Biochemist: The target is a gammaproteobacterial nucleoside-diphosphate kinase, and the binder is an 86-residue minibinder.

Target: MLEKSLILIKPDAVHRGLVGKIITEFEEKGFKIHNIRSLVLNDEDFYFLYPKILGKPFHKQFKTVMQSAPSTLLVLSGHNALGSIFNFAGAYSNPEEDTTRSIRQKYSVWTGADVIHRAADSNEAMKQIAYFFDEVCEYRHNNEAFMAKEYWEPNV

Starting binder: MSEVERIVDELERALDEGSPKTDEEKYAVLFVLGFLAARLRDEDARIPRLLAEAKEQFREAVDDFADFADPGGNPAARAQRAARRQ

Structure prediction before any mutation:
């Protein structure tokens, strides 16, 4: 089952030159890239992603970090992608809590510099993809064995 | 003395004296040390230690941010953070 989800490589990771390394890790896990976009989050983008930040004592500092450099957004697909990406990106923003070999365990400095955002469920993924991308770039087929057959007996 | 070393001196003194009292002050220390550790670690050898000390000293602030950052996160991690508050 090839689901799609969104990840955002945060400015703290972009500052550190980790974009290529993180993309490589997802591709090595077998996720397929549909779209890539780079942007500096404006206020509307930031509050779309983090509406619950209002009234939090870290509001100013977190907003400053998230708007300090470009973010890199990707639309990824894969088998059970929502759960797989969520876990591989890291279920924990605090790396001391993470016993897996996730992106966050490997690269997160602390909870406030945790490298990557990922959609938590299908509804969030759908909304975030639609917000940031006008269209999703589709692969012709989800099954590579079927694609190999198509090359052998190509369609018009 | 470099500007980074001056900032690190101030942060070390603040942690040693317990000067950060409000949540906003604690987060300012954590975010600055996080930035230094991520980008300027080689400018002062104390940076990794001070970040570790700040995370320990401000554990509740770190946990509160983790609850915000991981609303759909691992239930076991949430339970551990909740237990620490008791």
């Amino acid at each position: 089952m090839l689901e799609k989800s969104l990840i955002l490589i945060k400015p703290d990771a972009v500052h550190r030159g980790l974009v290529g390394k993180i993309i490589t890790e997802f591709e090595e896990k077998g996720f397929k890239i549909h779209n890539i976009r780079s942007l500096v989050l404006n206020d509307e983008d930031f509050y779309f992603l983090y509406p619950k930040i209002l009234g939090k004592p870290f509001h100013k500092q977190f907003k400053t970090v998230m708007q300090s450099a470009p973010s890199t957004l990707l639309v990824l697909s894969g088998h059970n992608a929502l759960g797989s990406i969520f876990n591989f990106a890291g279920a924990y923003s605090n790396p001391e809590e993470d016993t897996t070999r996730s992106i966050r365990q490997k690269y997160s400095v602390w909870t406030g510099a945790d490298v990557i955002h990922r959609a938590a469920d299908s509804n969030e993924a759908m909304k975030q993809i639609a917000y940031f991308f006008d269209e999703v770039c589709e692969y012709r087929h989800n099954n590579e064995a079927f694609m190999a057959k198509e090359y052998w007996e190509p369609n018009v | 003395m470099s500007e980074v070393e001056r900032i690190v001196d101030e942060l070390e003194r603040a942690l040693d004296e317990g000067s950060p009292k409000t949540d906003e002050e604690k987060y300012a220390v954590l975010f600055v040390l996080g930035f230094l550790a991520a980008r300027l670690r080689d400018e002062d050898a104390r940076i990794p230690r001070l970040l570790a000390e700040a995370k320990e000293q401000f554990r509740e602030a770190v946990d509160d941010f983790a609850d915000f950052a991981d609303p759909g996160g691992n239930p076991a991690a949430r339970a551990q953070r909740a237990a620490r508050r008791q």

Where do they meet?

Structural biologist: At a hydrophobic patch around target F58, F62 and W110, and a more polar region around Y92, E97, R104 and R118. All structures and binding effects here are computed, with no experimental test. Each variant is compared with the baseline, the best binder so far.

Biochemist: What about L to Y at position 30 and F to Q at position 31?

Structural biologist: Binder L30 rests on target W110, while F31 nestles among Q61, F62, V65, W110 and G112. Predicted affinity falls sharply. No reliable binding arrangement emerges, perhaps because glutamine suits that greasy patch poorly or tyrosine crowds it.

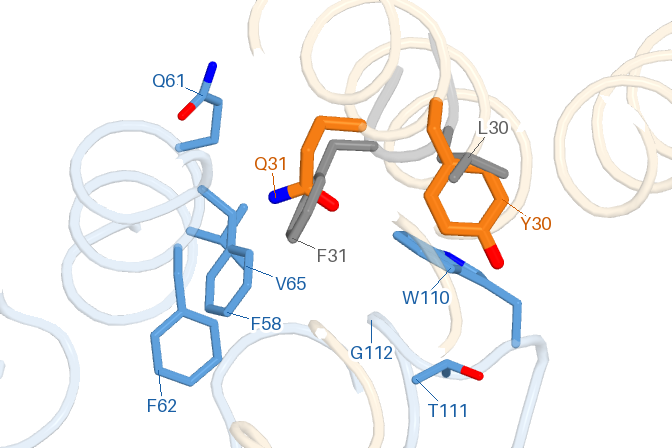
Swaps at positions 30 and 31 near target F62 and W110, with old side chains gray, new ones orange and target residues blue. These views use one predicted model apiece and draw its polar contacts as dashes; the discussion ignores those that don't recur across predictions.

Biochemist: G to A at position 34, with D to Q at position 63?

Structural biologist: Binder G34 grazes target V109 and W110, and D63 lies near the similarly charged E97. The variant is predicted to bind worse. A34 now meets target W110, but binder R59 loses its salt bridge to target E96. The added methyl may shift the helix, outweighing any relief of repulsion.

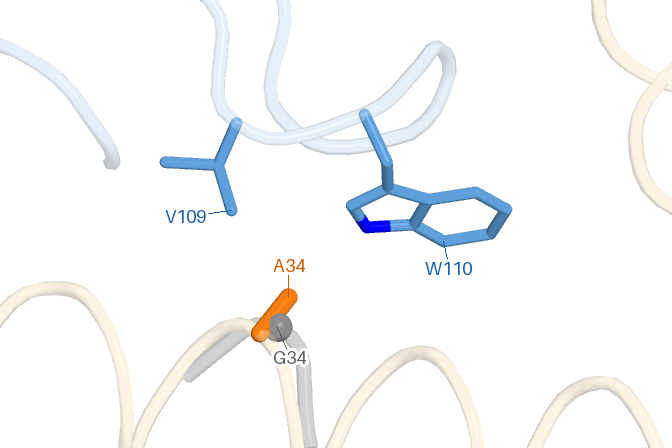
G to A at position 34, beside target V109 and W110.

Biochemist: D to L at position 70 and G to F at position 72?

Structural biologist: Binder D70 hydrogen-bonds to target S93 and pairs with R104 and R118; G72 skims target F86. This is a predicted loss. F72 reaches target A120, but leucine cannot keep the aspartate's polar bonds, a likely cost.

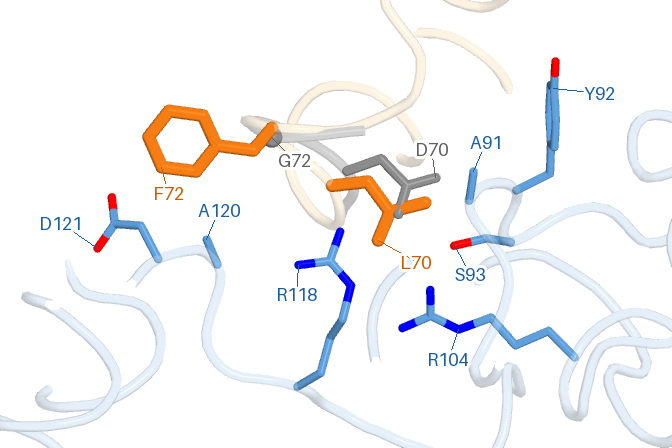
Swaps at positions 70 and 72, near target S93, R104, R118 and A120.

Biochemist: G to W at position 73 and N to A at position 74?

Structural biologist: In this binder loop, G73 brushes target F86 and A91, and N74 hydrogen-bonds to target Y92. Predicted affinity is about unchanged, so the baseline stays. W73 lies against all three, possibly offsetting the lost hydrogen bonding.

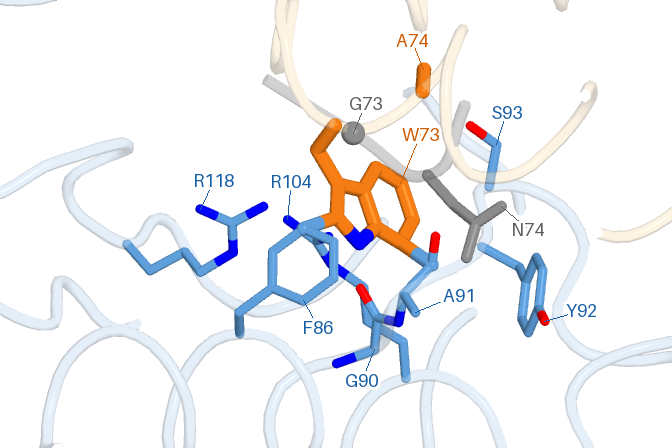
Swaps at positions 73 and 74, near target F86, A91 and Y92.

Biochemist: Y to R at position 27 and A to V at position 37?

Structural biologist: Binder Y27 leans on target P57 and F58, while A37 just reaches target V109. The predicted effect is strongly negative, and the binder's placement becomes uncertain. Arginine may replace the ring's packing poorly, though valine could also contribute.

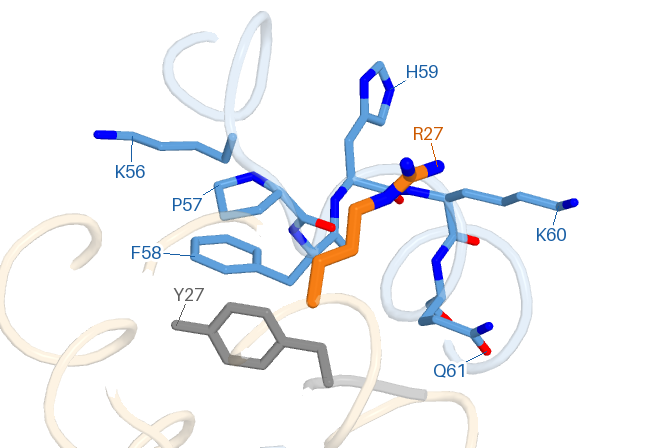
Y to R at position 27, overlaid on the baseline's pose near target P57 and F58.

Biochemist: F to L at position 65 and Q to E at position 80?

Structural biologist: Binder F65 contacts target F58, F62, T111 and G112; Q80 has no stable partner. Predicted affinity rises, making this the baseline. L65 fits against target F58, W110 and T111, binder L51 also reaches W110, and E80 grazes target Y92. Leucine may let the patch settle better, though neither swap is isolated.

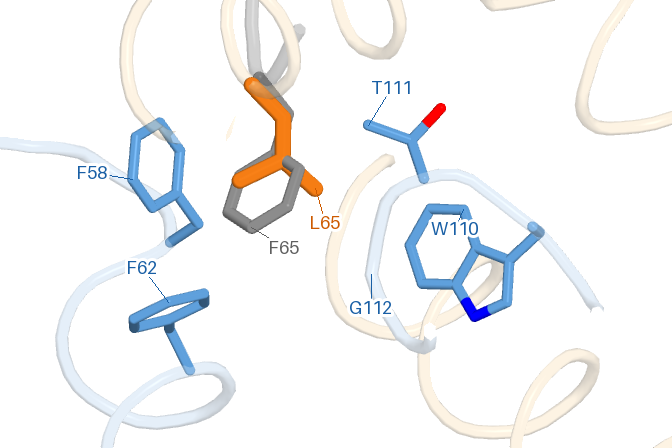
F to L at position 65, among target F58, W110 and T111.

Biochemist: L to A at position 30 and F to Y at position 31?

Structural biologist: Both binder residues touch target W110, with F31 also against F62 and V65. The predicted effect is negative. Their partners stay the same, so contacts don't explain it; alanine may fill less space, or the hydroxyl may be costly to bury.

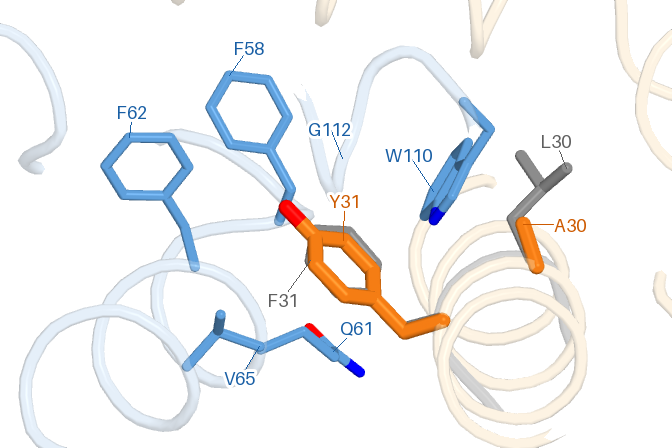
Alanine and tyrosine swaps at positions 30 and 31, near target F62 and W110.

Biochemist: F to L at position 31 and G to K at position 34?

Structural biologist: Binder F31 occupies the hydrophobic patch, and G34 sits lightly against target V109 and W110. The predicted loss is large, with no dependable docking. Leucine may underfill the ring's space, and lysine may lack room.

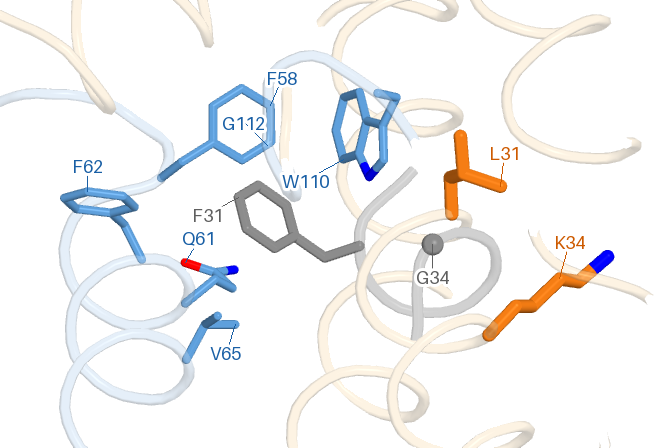
Swaps at positions 31 and 34, near target F62, V65 and W110.

Biochemist: L to I at position 65 and E to V at position 80?

Structural biologist: Binder L65 touches target F58, W110 and T111, and E80 skims target Y92. Predicted affinity falls. I65 keeps those partners, but V80 has none, and binder L51 leaves target W110. Branching nearer the backbone may disturb the packing, and both new residues favor helices less.

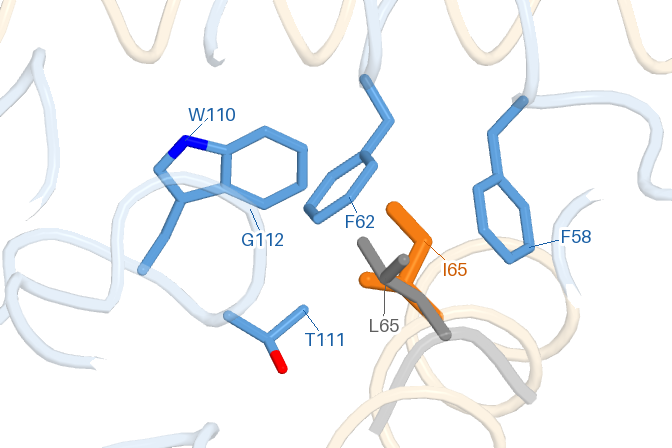
L to I at position 65, near target F58, W110 and T111.

Biochemist: V to R at position 62 and R to K at position 81?

Structural biologist: Binder V62 brushes target N94 and T111, while R81 forms a salt bridge with target E97. This variant is predicted to bind far worse. Neither K81 nor binder R84 holds E97 now, and R62 only grazes target T111. The lost bridges probably matter, though the bulky arginine may too.

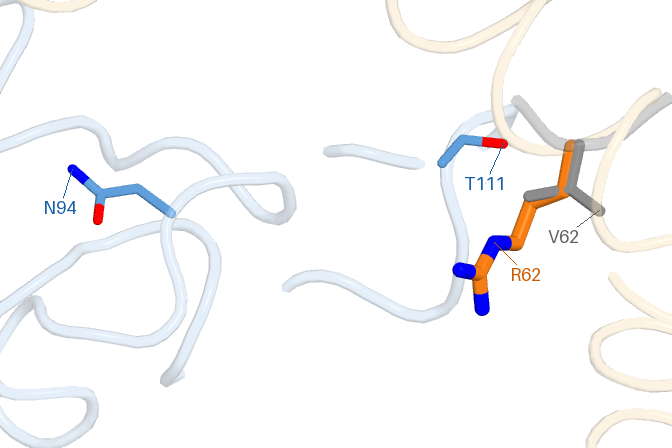
V to R at position 62, near target N94 and T111.

Biochemist: Y to F at position 27 and A to V at position 66?

Structural biologist: Binder Y27 lies on target P57 and F58; A66 scarcely meets target T111. The result is a predicted loss. F27 keeps both partners and V66 presses on T111, but binder E24, L51 and N74 lose contacts. Valine's bulk or the missing hydroxyl may alter the seating.

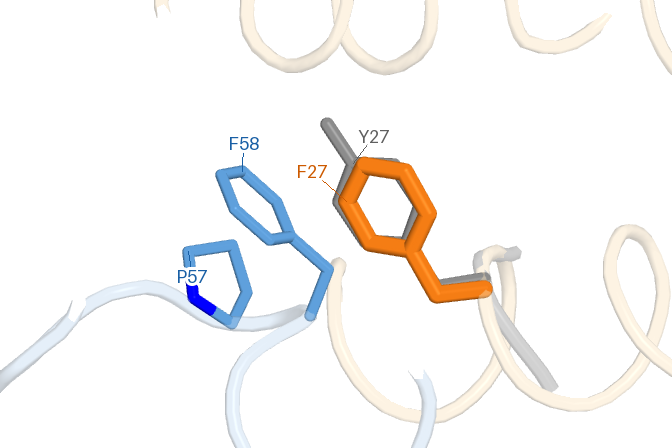
Y to F at position 27, beside target P57 and F58.

Biochemist: A to G at position 38 and P to E at position 71?

Structural biologist: Binder A38 touches target V109, and P71, in a loop, has no lasting contact. This is a predicted gain and becomes the baseline. E71 hydrogen-bonds to target Y50 and H117 and forms salt bridges with R104 and R118, while binder D70 gives up its R104 bridge. Glutamate seems to suit this basic pocket, although G38, skimming target R16 and V109, may contribute.

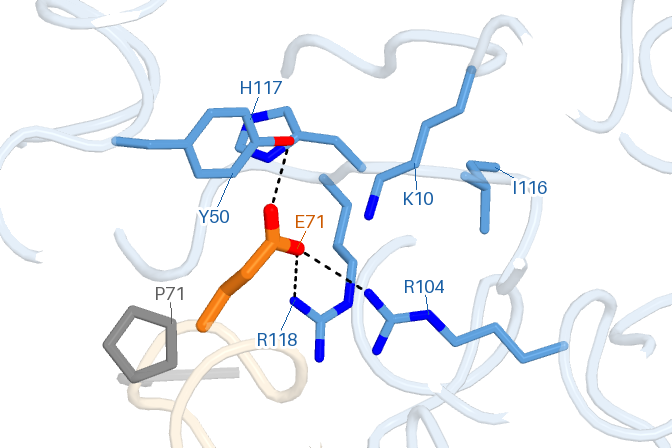
P to E at position 71, among target Y50, R104, H117 and R118.

Biochemist: S to T at position 19 and A to D at position 28?

Structural biologist: Binder S19 has no regular partner, and A28 grazes target Q61. The predicted effect is roughly neutral, leaving the baseline in place. D28 pairs with target K60 and hydrogen-bonds to Q61, but shedding water may cancel the benefit.

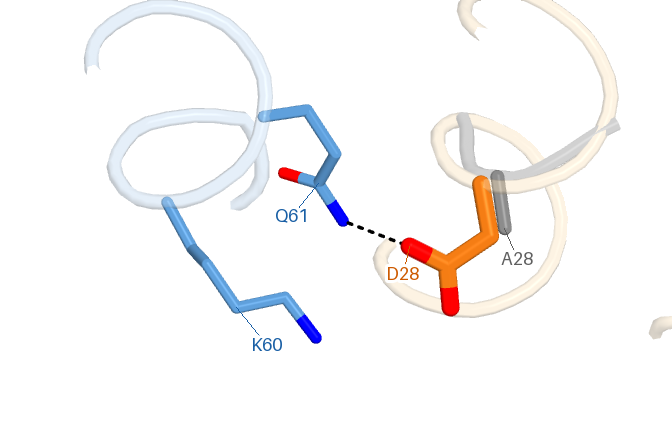
A to D at position 28, beside target K60 and Q61.

Biochemist: E to G at position 71 and N to D at position 74?

Structural biologist: Binder E71 engages the basic pocket, and N74 contacts target A91 and Y92. Predicted affinity falls. G71 loses the whole polar network, the likely cause, while D74 hydrogen-bonds to target Y92 instead of A91's backbone.

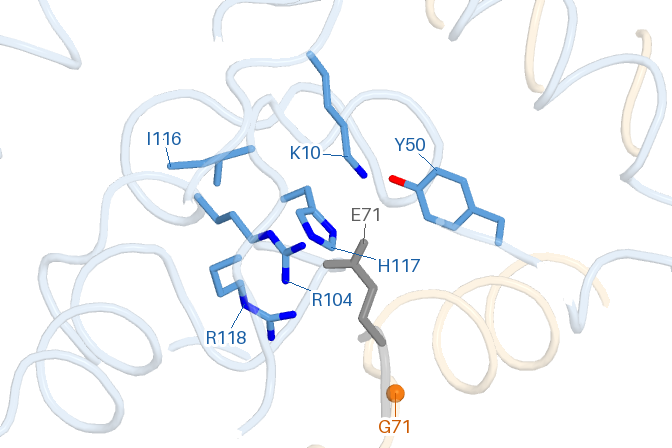
E to G at position 71, near target Y50, R104, H117 and R118.

Biochemist: I to L at position 7 and A to L at position 69?

Structural biologist: Binder I7 makes no consistent contact; A69's backbone hydrogen-bonds to target R104. Predicted binding holds about level, so neither swap is kept. L69 reaches target F62, S93 and T111, but binder F68 loses F62, suggesting an even trade.

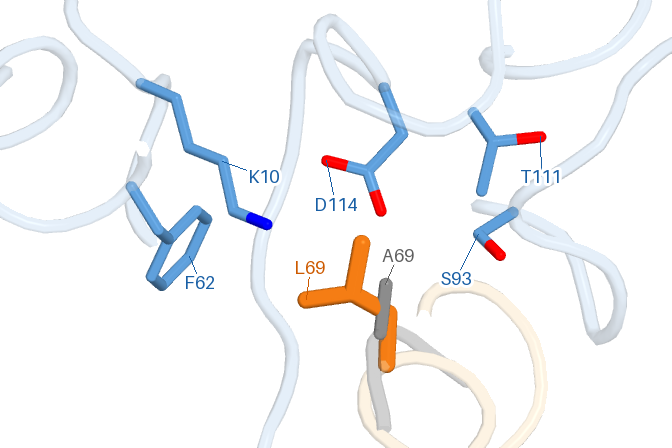
A to L at position 69, near target F62, S93 and T111.

Biochemist: Which design comes out best overall?

Structural biologist: The one carrying F to L at position 65, Q to E at position 80, A to G at position 38 and P to E at position 71. It is predicted to bind better than the start, with a confidently modeled interface.

Final binder: MSEVERIVDELERALDEGSPKTDEEKYAVLFVLGFLAGRLRDEDARIPRLLAEAKEQFREAVDDLADFADEGGNPAARAERAARRQ

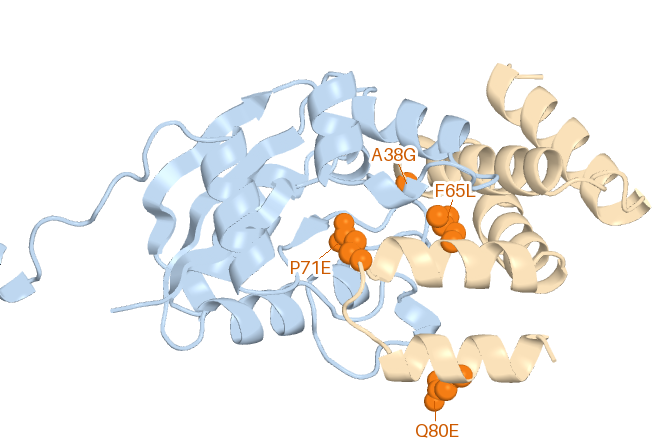
The final complex, with the target pale blue, the binder pale orange and changed side chains as orange spheres.

Biochemist: So what does this target want?

Structural biologist: The predictions favor closely fitted hydrophobic groups: binder Y27 on target P57 and F58, and binder L30, F31, L65 and F68 across the patch formed by target F58, F62 and W110. They also favor complementary polar groups: binder E71 at target R104 and R118, binder D70 at target S93, and binder R81 and R84 at target E97.

Because the swaps come in pairs, individual preferences remain inferences. Still, the predictions argue against replacing binder Y27 or F31, enlarging G34, putting isoleucine at 65, or stripping the acids at 70 and 71 or the bridges to target E97. Extra contacts alone do not ensure a predicted gain.